Walking through a minibinder design against a CopY-family repressor

The target is a transcriptional repressor of the CopY family from Flavobacteriia, and the binder is a 70-residue minibinder.

Target sequence: MERLTPAEEKVMLRLWKLEKSTVKEIVDLYPNPKPAYNTVSTIVRILERKKFIKHKPMGRGYIYLPKISRDQYRDYLADYILKDYFDGSRNEIVSFYNSTASLSEIL

Starting binder sequence: SKSMKEVIKEILLELRNQLIPAFDRLLDLRGNDGSSEEEIEEAKEEIEMLFMRFLQYAEKLEKAEEEEEN

This is the structural model for those sequences.
């Protein structure tokens, strides 16, 4: 599972809340000032490439649905900060101990 | 009886398991339009505290393993 950028996460959090939606419905859920439709549409295409969402035809357009659940993403985040340090040497744990900047960037 | 290494490994597993609900809370707050920045920062601080404790015990485990190899 690929890591999400903050912009990608904001789109996913809205899609998880809507459960299924058009791009317009995702945009409508943002506070003012809302992002441009094309900005959100581009992020939706990225999320499809990352396999976080899928589309289905609906009328003349598309409806989008999560492929990765919010709970699956939560579990991935919790394991991500720990797993990379145990897959290498244990000396990597000590090195990371002195680098709290990495955790701030993830959160 | 449990060895010191076994106790440390159990503590590490428990800290890992505490991270799951902490991340759940952070994502809930980020997905909620009414959440304040203060609430989000508090959720981040909880994750940071759990992670720092995890690293401290991970260092203790590494030292305990080095001492056995002598």
């Amino acid at each position: 599972m690929e890591r999400l950028t903050p912009a990608e996460e904001k789109v996913m959090l809205r899609l998880w809340k809507l459960e299924k939606s058009t791009v317009k419905e995702i945009v409508d859920l943002y506070p003012n000032p809302k992002p441009a439709y094309n900005t959100v549409s581009t992020i939706v295409r990225i999320l499809e490439r990352k396999k976080f969402i899928k589309h289905k035809p609906m009328g003349r357009g598309y409806i989008y649905l999560p492929k990765i659940s919010r709970d699956q993403y939560r579990d991935y985040l919790a394991d991500y900060i720990l797993k990379d340090y145990f897959d290498g040497s244990r000396n990597e744990i000590v090195s990371f101990y002195n680098s709290t900047a990495s955790l701030s960037e993830i959160l | 009886s449990k060895s010191m290494k076994e106790v440390i490994k159990e503590i590490l597993l428990e800290l890992r398991n505490q991270l799951i609900p902490a991340f759940d809370r952070l994502l809930d707050l980020r997905g909620n339009d009414g959440s304040s920045e203060e609430e989000i920062e508090e959720a981040k601080e909880e994750i940071e505290m759990l992670f720092m404790r995890f690293l401290q015990y991970a260092e203790k485990l590494e030292k305990a393993e080095e001492e056995e190899e002598n």

Nothing here was tested at the bench: the structures, and every effect on binding, are a model's predictions.

The first variant carried two mutations, Arg30 to Tyr and Leu55 to Ile. Binding of this binder to the target, given both, was predicted to drop, so the starting sequence remained the working design. Arg30, in the binder's helix 1, had formed a salt bridge with target Glu9, and its side chain had hydrogen-bonded to the backbone of target Leu107. Leu55, in helix 2, had packed against target Tyr97. The variant's own contacts could not be modelled reliably. Tyrosine cannot replace arginine's positive charge opposite Glu9, which may have contributed.

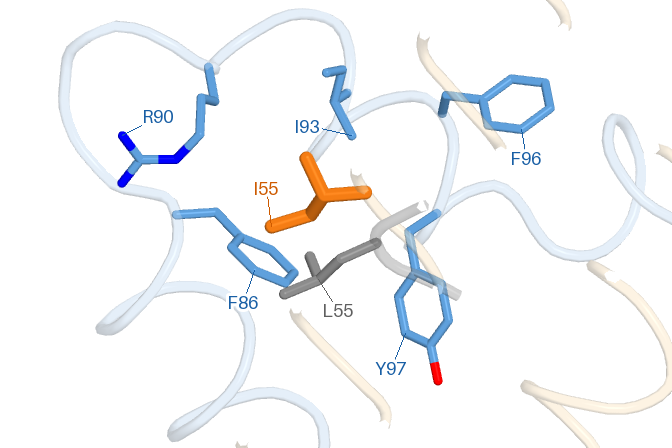
Leu55 to Ile, with the old side chain in gray, the new one in orange, and target residues Phe86, Arg90, Ile93, Phe96 and Tyr97 in blue. Dashes in these pictures mark polar contacts in a single prediction; the discussion ignores those that don't recur across predictions.

The next variant combined Ile47 to Tyr with Leu55 to Trp, both in helix 2. Benchmarked against the working design, it was predicted to rank lower for binding, and neither mutation was kept. Ile47 had packed on target Leu107, and Leu55 on target Tyr97. No trustworthy placement came back for the new side chains. Both are much bulkier than what they replaced, so crowding is a possible reason, but not one the model shows.

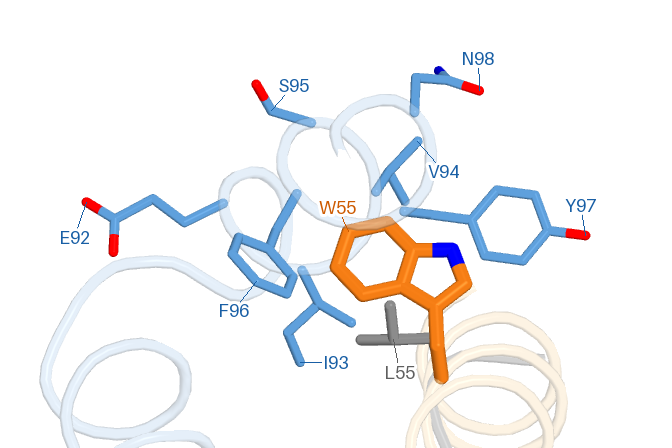
Leu55 to Trp, laid onto the earlier design's pose, with target residues Glu92, Ile93, Val94, Ser95, Phe96, Tyr97 and Asn98.

Leu26 to Tyr, in helix 1, was then paired with Phe51 to Ala, in helix 2. Together they were predicted to render the binder less sticky toward the target, and the working design was unchanged. Leu26 had only grazed target Leu107, whereas Phe51 had packed against Ile81, Leu82 and Leu103 of the target. The new arrangement was too uncertain to read. Alanine offers far less hydrophobic surface than phenylalanine, a likely part of the loss.

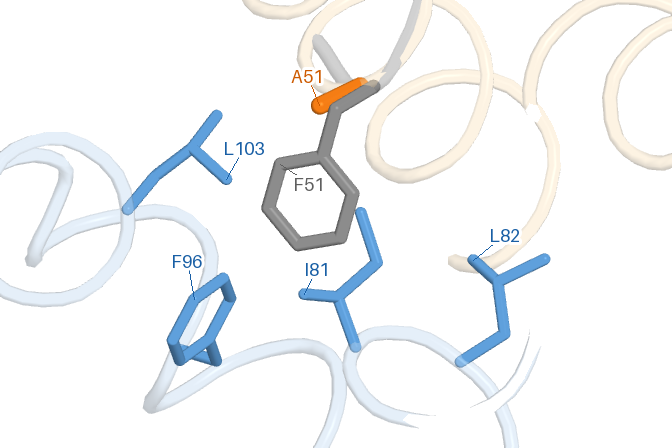
Phe51 to Ala, laid onto the earlier design's pose, with target residues Ile81, Leu82, Phe96 and Leu103.

Arg16 to Lys, in helix 1, came with Lys44 to Ala, in helix 2. Introduced into the working design, the pair produced a predicted loss in binding and was dropped. Arg16 had made a salt bridge with target Asp79 and packed on Leu82, while Lys44 had packed on target Leu107. The variant's contacts could not be resolved. Lysine keeps the positive charge at 16, so the shorter alanine at 44 may have mattered, but the pair cannot be separated.

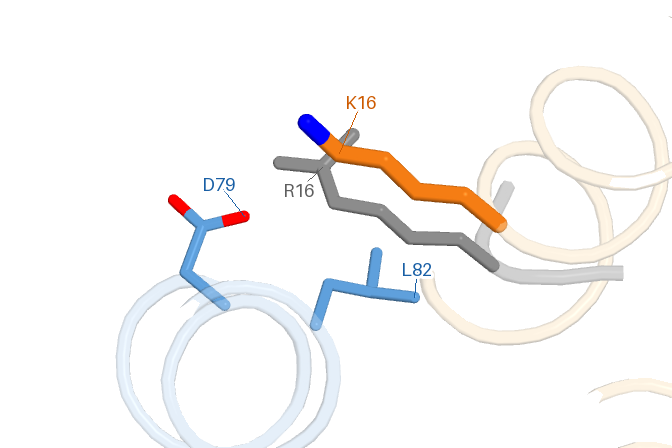
Arg16 to Lys, with target residues Asp79 and Leu82.

Asp33 to Tyr, in a loop, was joined by Lys44 to Met. The modelled complex suggested that this pair, versus the working design, loosened binding to the target, so the design stayed put. Asp33 had come only marginally close to target Arg14 and Leu29; Lys44 had packed on Leu107. With no dependable pose for the variant, the contacts leave the result unexplained. Both mutations do remove a charge.

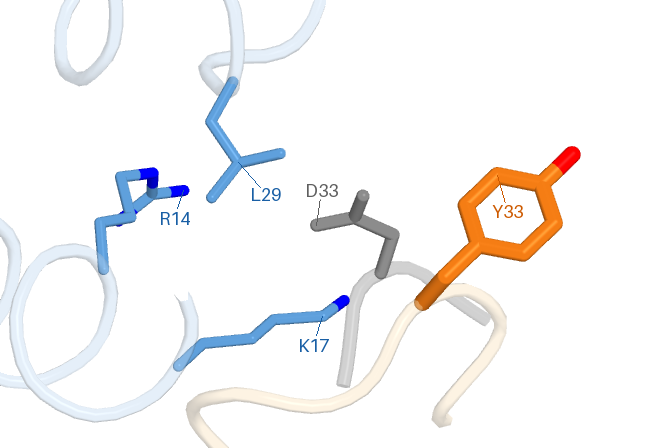
Asp33 to Tyr, laid onto the earlier design's pose, with target residues Arg14, Lys17 and Leu29.

The next variant changed the binder by Phe51 to Met and Glu62 to Gly, both in helix 2. What followed for binding was a predicted impairment, and the working design carried on as before. Phe51 had packed on target Ile81, Leu82 and Leu103, and Glu62 had made slight contact with target Asn91. The new contacts were not defined. Methionine is hydrophobic but not aromatic, so losing the ring may have hurt; glycine, which tends to loosen helices, may have too.

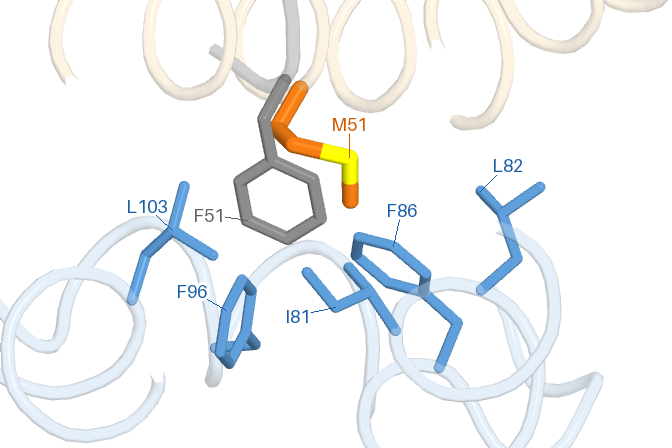
Phe51 to Met, with target residues Ile81, Leu82, Phe86, Phe96 and Leu103.

Ile47 to Ala and Gln56 to Glu, again in helix 2, formed the following variant. Binding of this binder to the target, given the two mutations, was predicted to drop, and neither was retained. Ile47 had packed on target Leu107; Gln56 had held no lasting contact with the target. Where the changed residues would settle remained unclear. Alanine's smaller side chain leaves less hydrophobic surface for Leu107, a plausible reason for some of the loss.

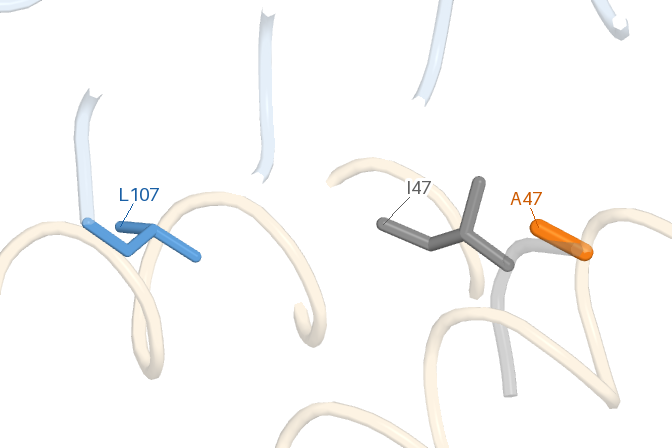
Ile47 to Ala, with target residue Leu107.

Arg30 to Phe was tried with Ile47 to Leu. Benchmarked against the working design, this variant was predicted to rank lower for binding, so the sequence did not move. Arg30 had paired with target Glu9 and hydrogen-bonded through its side chain to the backbone of Leu107, the same residue Ile47 had packed against. The model did not settle on a pose. Phenylalanine, like tyrosine earlier, has no charge to offer Glu9, which probably counted against it.

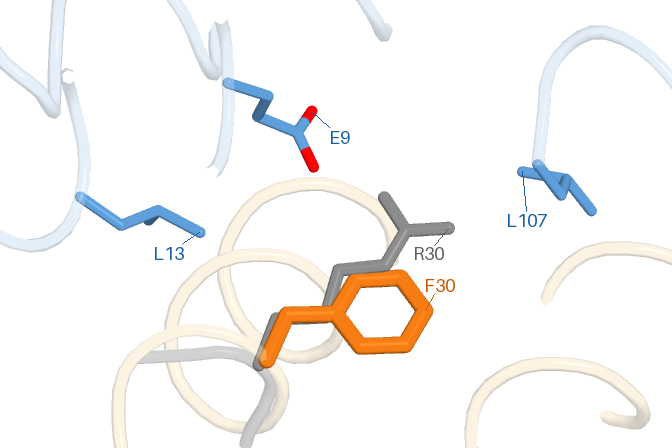
Arg30 to Phe, laid onto the earlier design's pose, with target residues Glu9, Leu13 and Leu107.

Arg16 to Ile and Phe54 to Ala came next, one in each helix. The pair was predicted to render the binder less sticky toward the target and was not carried forward. Arg16 had bridged to target Asp79 and packed on Leu82; Phe54, in helix 2, had packed on Leu82 and Phe86. The variant's interface was too poorly defined to compare. Isoleucine cannot pair with Asp79, and alanine gives up the aromatic ring, so either change could have contributed.

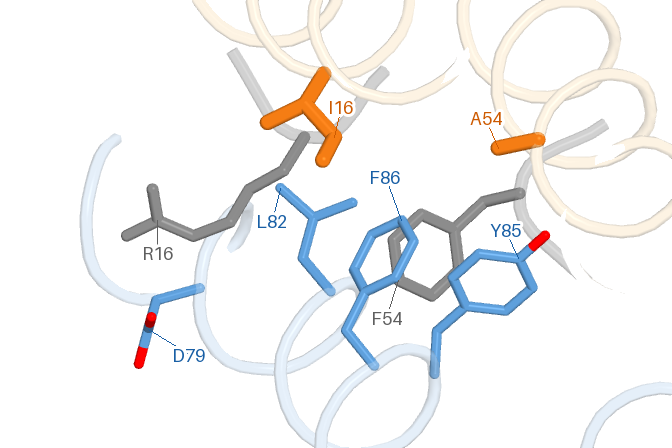
Arg16 to Ile and Phe54 to Ala, with target residues Asp79, Leu82, Tyr85 and Phe86.

Gly31 to Leu, in helix 1, was combined with Phe51 to Leu. Introduced into the working design, they produced a predicted loss in binding, and the design was left alone. Gly31 had lain at the fringe of target Leu13 and Lys17, while Phe51 had packed on Ile81, Leu82 and Leu103. No pose was firm enough to interpret. Leucine is smaller than phenylalanine and lacks its ring, which may explain part of the result.

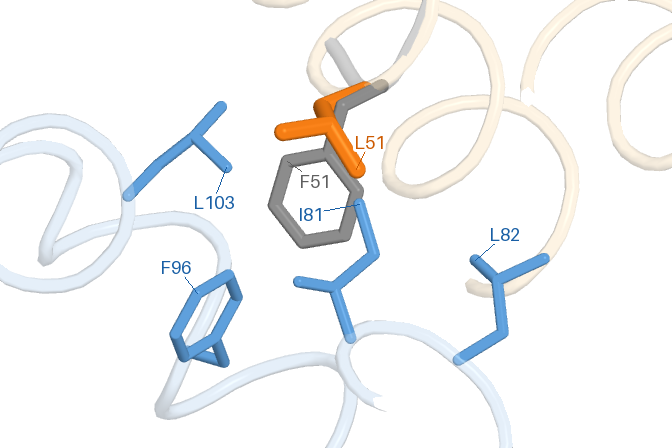
Phe51 to Leu, laid onto the earlier design's pose, with target residues Ile81, Leu82, Phe96 and Leu103.

Arg30 to Gln was paired with Phe54 to Leu. The modelled complex suggested that the variant, versus the working design, bound the target more loosely, and both mutations were set aside. Arg30 had held its salt bridge with target Glu9 and its side-chain hydrogen bond to the Leu107 backbone; Phe54 had packed on Leu82 and Phe86. The replacements could not be placed with any certainty. Glutamine is polar but uncharged, so the lost pairing with Glu9 is again a reasonable suspect.

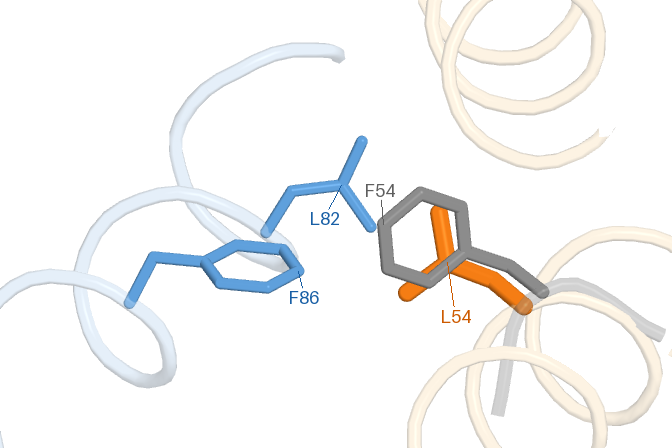
Phe54 to Leu, laid onto the earlier design's pose, with target residues Leu82 and Phe86.

The binder was next changed by Arg16 to Met and Glu48 to Thr. What followed for binding was a predicted impairment, leaving the working design in place. Arg16 had formed its salt bridge with target Asp79 and packed on Leu82, and Glu48, in helix 2, had packed on Leu103. The variant's contacts stayed unresolved. Methionine can be greasy against Leu82 but cannot answer Asp79's negative charge, a likely contributor.

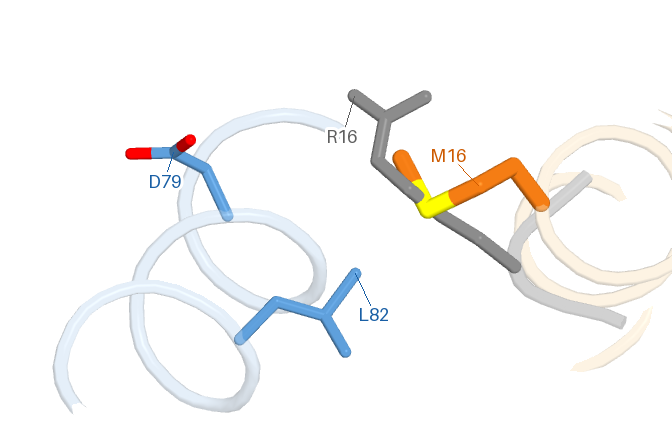
Arg16 to Met, with target residues Asp79 and Leu82.

Leu27 to Ala and Arg30 to Thr, both in helix 1, made up the following variant. Binding of this binder to the target, given both, was predicted to drop, and the working design was still the starting sequence. Leu27 had packed among target Leu13, Arg70, Tyr73 and Arg74, and Arg30 had paired with Glu9 and bonded to the Leu107 backbone. No clear replacement contacts emerged. The variant gave up both hydrophobic bulk and a positive charge, and either loss could have weakened it.

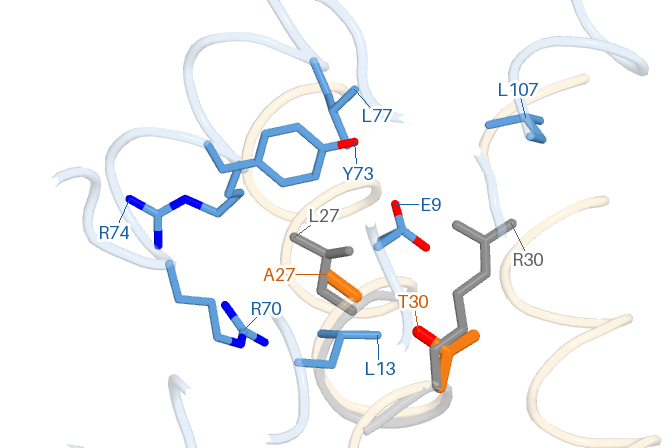
Leu27 to Ala and Arg30 to Thr, laid onto the earlier design's pose, with target residues Glu9, Leu13, Arg70, Tyr73, Arg74, Leu77 and Leu107.

Ile20 to Lys, in helix 1, was tried with Phe54 to Tyr, in helix 2. Benchmarked against the working design, the variant was predicted to rank far higher for binding, and it became the new working design with both mutations. Ile20 had packed on target Arg74; Lys20 packed on Arg74 and Asp75. Phe54 had packed on Leu82 and Phe86; Tyr54 packed on Leu82 and Tyr85. Elsewhere, Phe23 gained packing on Ile106, Arg30 a side-chain hydrogen bond to the Ile106 backbone, and Phe51 packing on Ser99. Lysine's positive charge near Asp75 may have helped, but the credit cannot be divided.

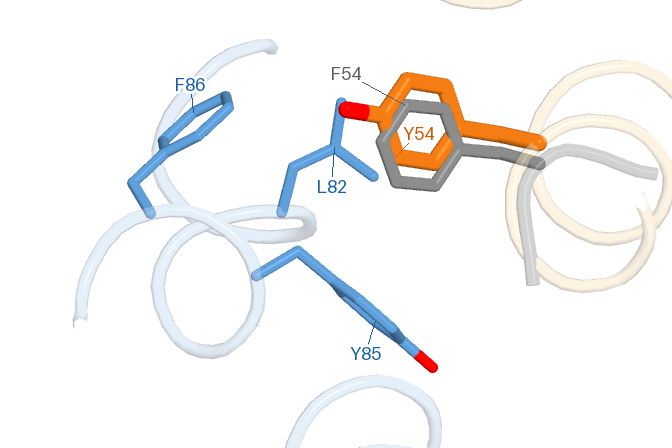
Phe54 to Tyr, with target residues Leu82, Tyr85 and Phe86.

Arg16 to Lys returned, now with Arg30 to Lys. The two were predicted to render the binder far less sticky toward the target, so the working design kept both arginines. Lys16 still packed on target Leu82 but lost the salt bridge with Asp79 and the packing on Phe86. Lys30 kept its salt bridge with Glu9 and its hydrogen bond to the Leu107 backbone, but not the one to Ile106. Lys20 gained a salt bridge with Asp75, evidently not enough to compensate. The missing Asp79 pairing probably contributed.

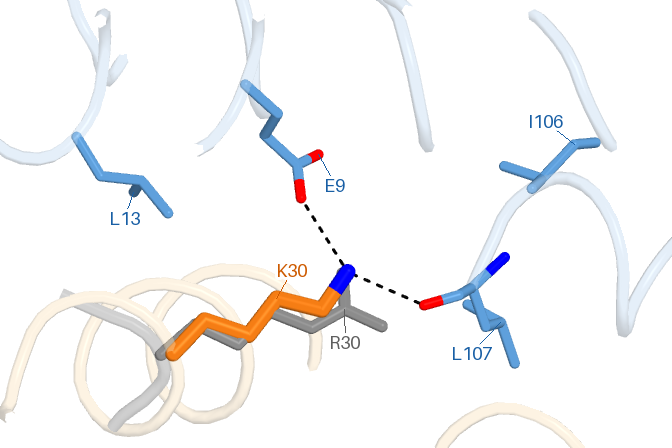
Arg30 to Lys, with target residues Glu9, Leu13, Ile106 and Leu107.

Lys44 to Tyr and Phe51 to Leu followed in helix 2. Introduced into the working design, they produced a large predicted loss in binding and were discarded. Lys44 had packed on target Leu107, but Tyr44 made only a faint approach to Ile81. Phe51 had packed on Ile81, Leu82, Ser99, Thr100 and Leu103, of which Leu51 kept only Leu82. The whole pose also shifted, so not every lost contact is local. Leucine's smaller, ringless side chain may be part of the reason.

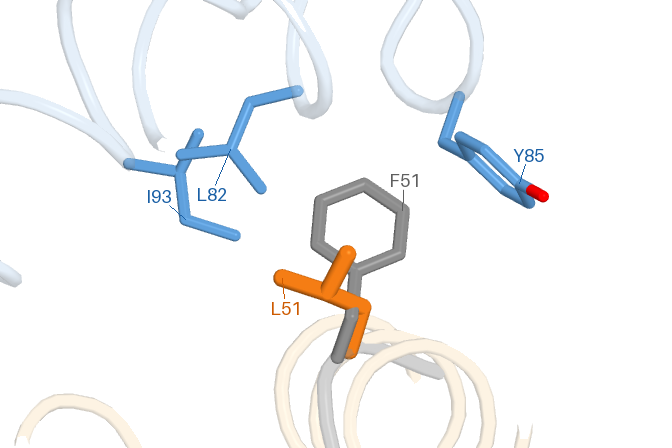
Phe51 to Leu, with the old binder laid onto the new pose and target residues Leu82, Tyr85 and Ile93.

Phe23 to Leu and Leu27 to Phe, both in helix 1, were made together. The modelled complex suggested that the pair, versus the working design, tightened binding to the target, and both mutations were carried forward. Leu23 kept its packing on target Arg74, Leu77 and Ala78 but lost Ile81 and Ile106. Phe27 packed on the same residues as Leu27 had: Leu13, Arg70, Tyr73, Arg74 and Leu77. Lys20 gained a salt bridge with Asp75, while Arg30 lost its bond to the Ile106 backbone. Phenylalanine's larger surface at 27 may have helped, though the mixed contacts do not settle it.

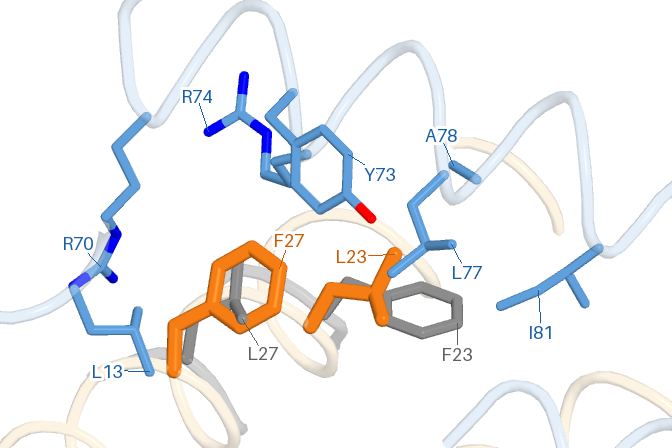
Phe23 to Leu and Leu27 to Phe, with target residues Leu13, Arg70, Tyr73, Arg74, Leu77, Ala78 and Ile81.

The binder was then changed by Phe27 to Gln and Asp33 to Trp. What followed for binding was a large predicted impairment, and the working design retained Phe27 and Asp33. Phe27 had packed across target Leu13, Arg70, Tyr73, Arg74 and Leu77, and Asp33, in the loop, on Pro31. The variant's pose was not dependable. Putting a polar side chain where an aromatic one had packed is a likely cause of some of the loss.

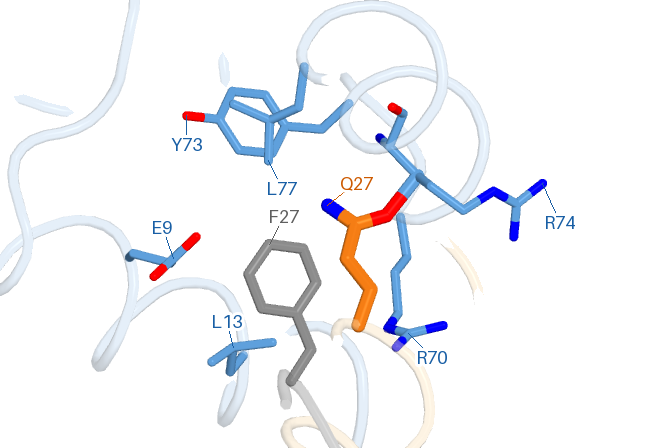
Phe27 to Gln, with target residues Glu9, Leu13, Arg70, Tyr73, Arg74 and Leu77.

Arg30 to Lys reappeared, this time with Glu59 to Ala in helix 2. Binding of this binder to the target, given both, was predicted to stay about level, and the working design was not replaced. Lys30 kept the salt bridge with target Glu9 and the side-chain hydrogen bond to the Leu107 backbone, and added packing on Leu13. Glu59 had made no steady contact; Ala59 merely skirted Glu92. Leu26 gained packing on Leu107 as Leu23 lost Leu77. Lysine's preserved positive charge probably explains why the change at 30 was tolerated.

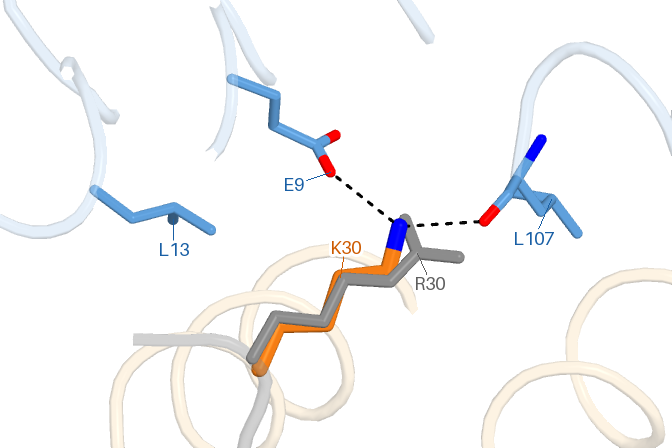
Arg30 to Lys, with target residues Glu9, Leu13 and Leu107.

The overall best was therefore the design carrying Ile20 to Lys, Phe23 to Leu, Leu27 to Phe and Phe54 to Tyr, predicted to bind far better than the start.

Final binder sequence: SKSMKEVIKEILLELRNQLKPALDRLFDLRGNDGSSEEEIEEAKEEIEMLFMRYLQYAEKLEKAEEEEEN

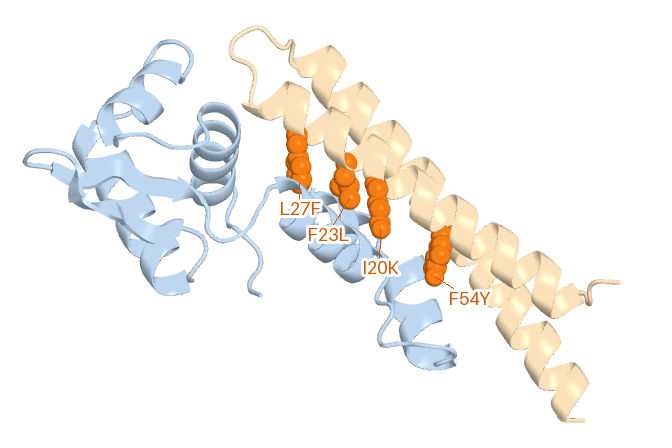
The whole final complex, target in pale blue and binder in pale orange, with the side chains that differ from the start shown as orange spheres.

For this target, the predictions favor a binder whose helix 1 mixes well-placed charge with hydrophobic bulk. Position 30 wants a positive charge facing target Glu9: uncharged replacements appeared only in weaker variants, while lysine was tolerated once. Position 16 seems to want arginine itself, beside Asp79 and Leu82, since lysine, isoleucine and methionine all came with losses. Lysine at 20 suits the neighborhood of Asp75. Position 27 favors a large hydrophobic side chain, with alanine and glutamine best avoided, and leucine is acceptable at 23. Asp24 and Asp28 form salt bridges with target Arg70, and Asp24 also with Arg74, but neither was varied, so their importance is only an inference.

In helix 2, position 51 favors phenylalanine against Ile81 and Leu103; alanine, methionine and leucine all accompanied losses. Position 54 favors an aromatic ring, with tyrosine part of the large gain and alanine and leucine part of losses. Lys44 and Ile47, both against Leu107, are best left alone, as no replacement tried there came with a gain. Because every variant paired two mutations, these lessons are leanings rather than isolated effects.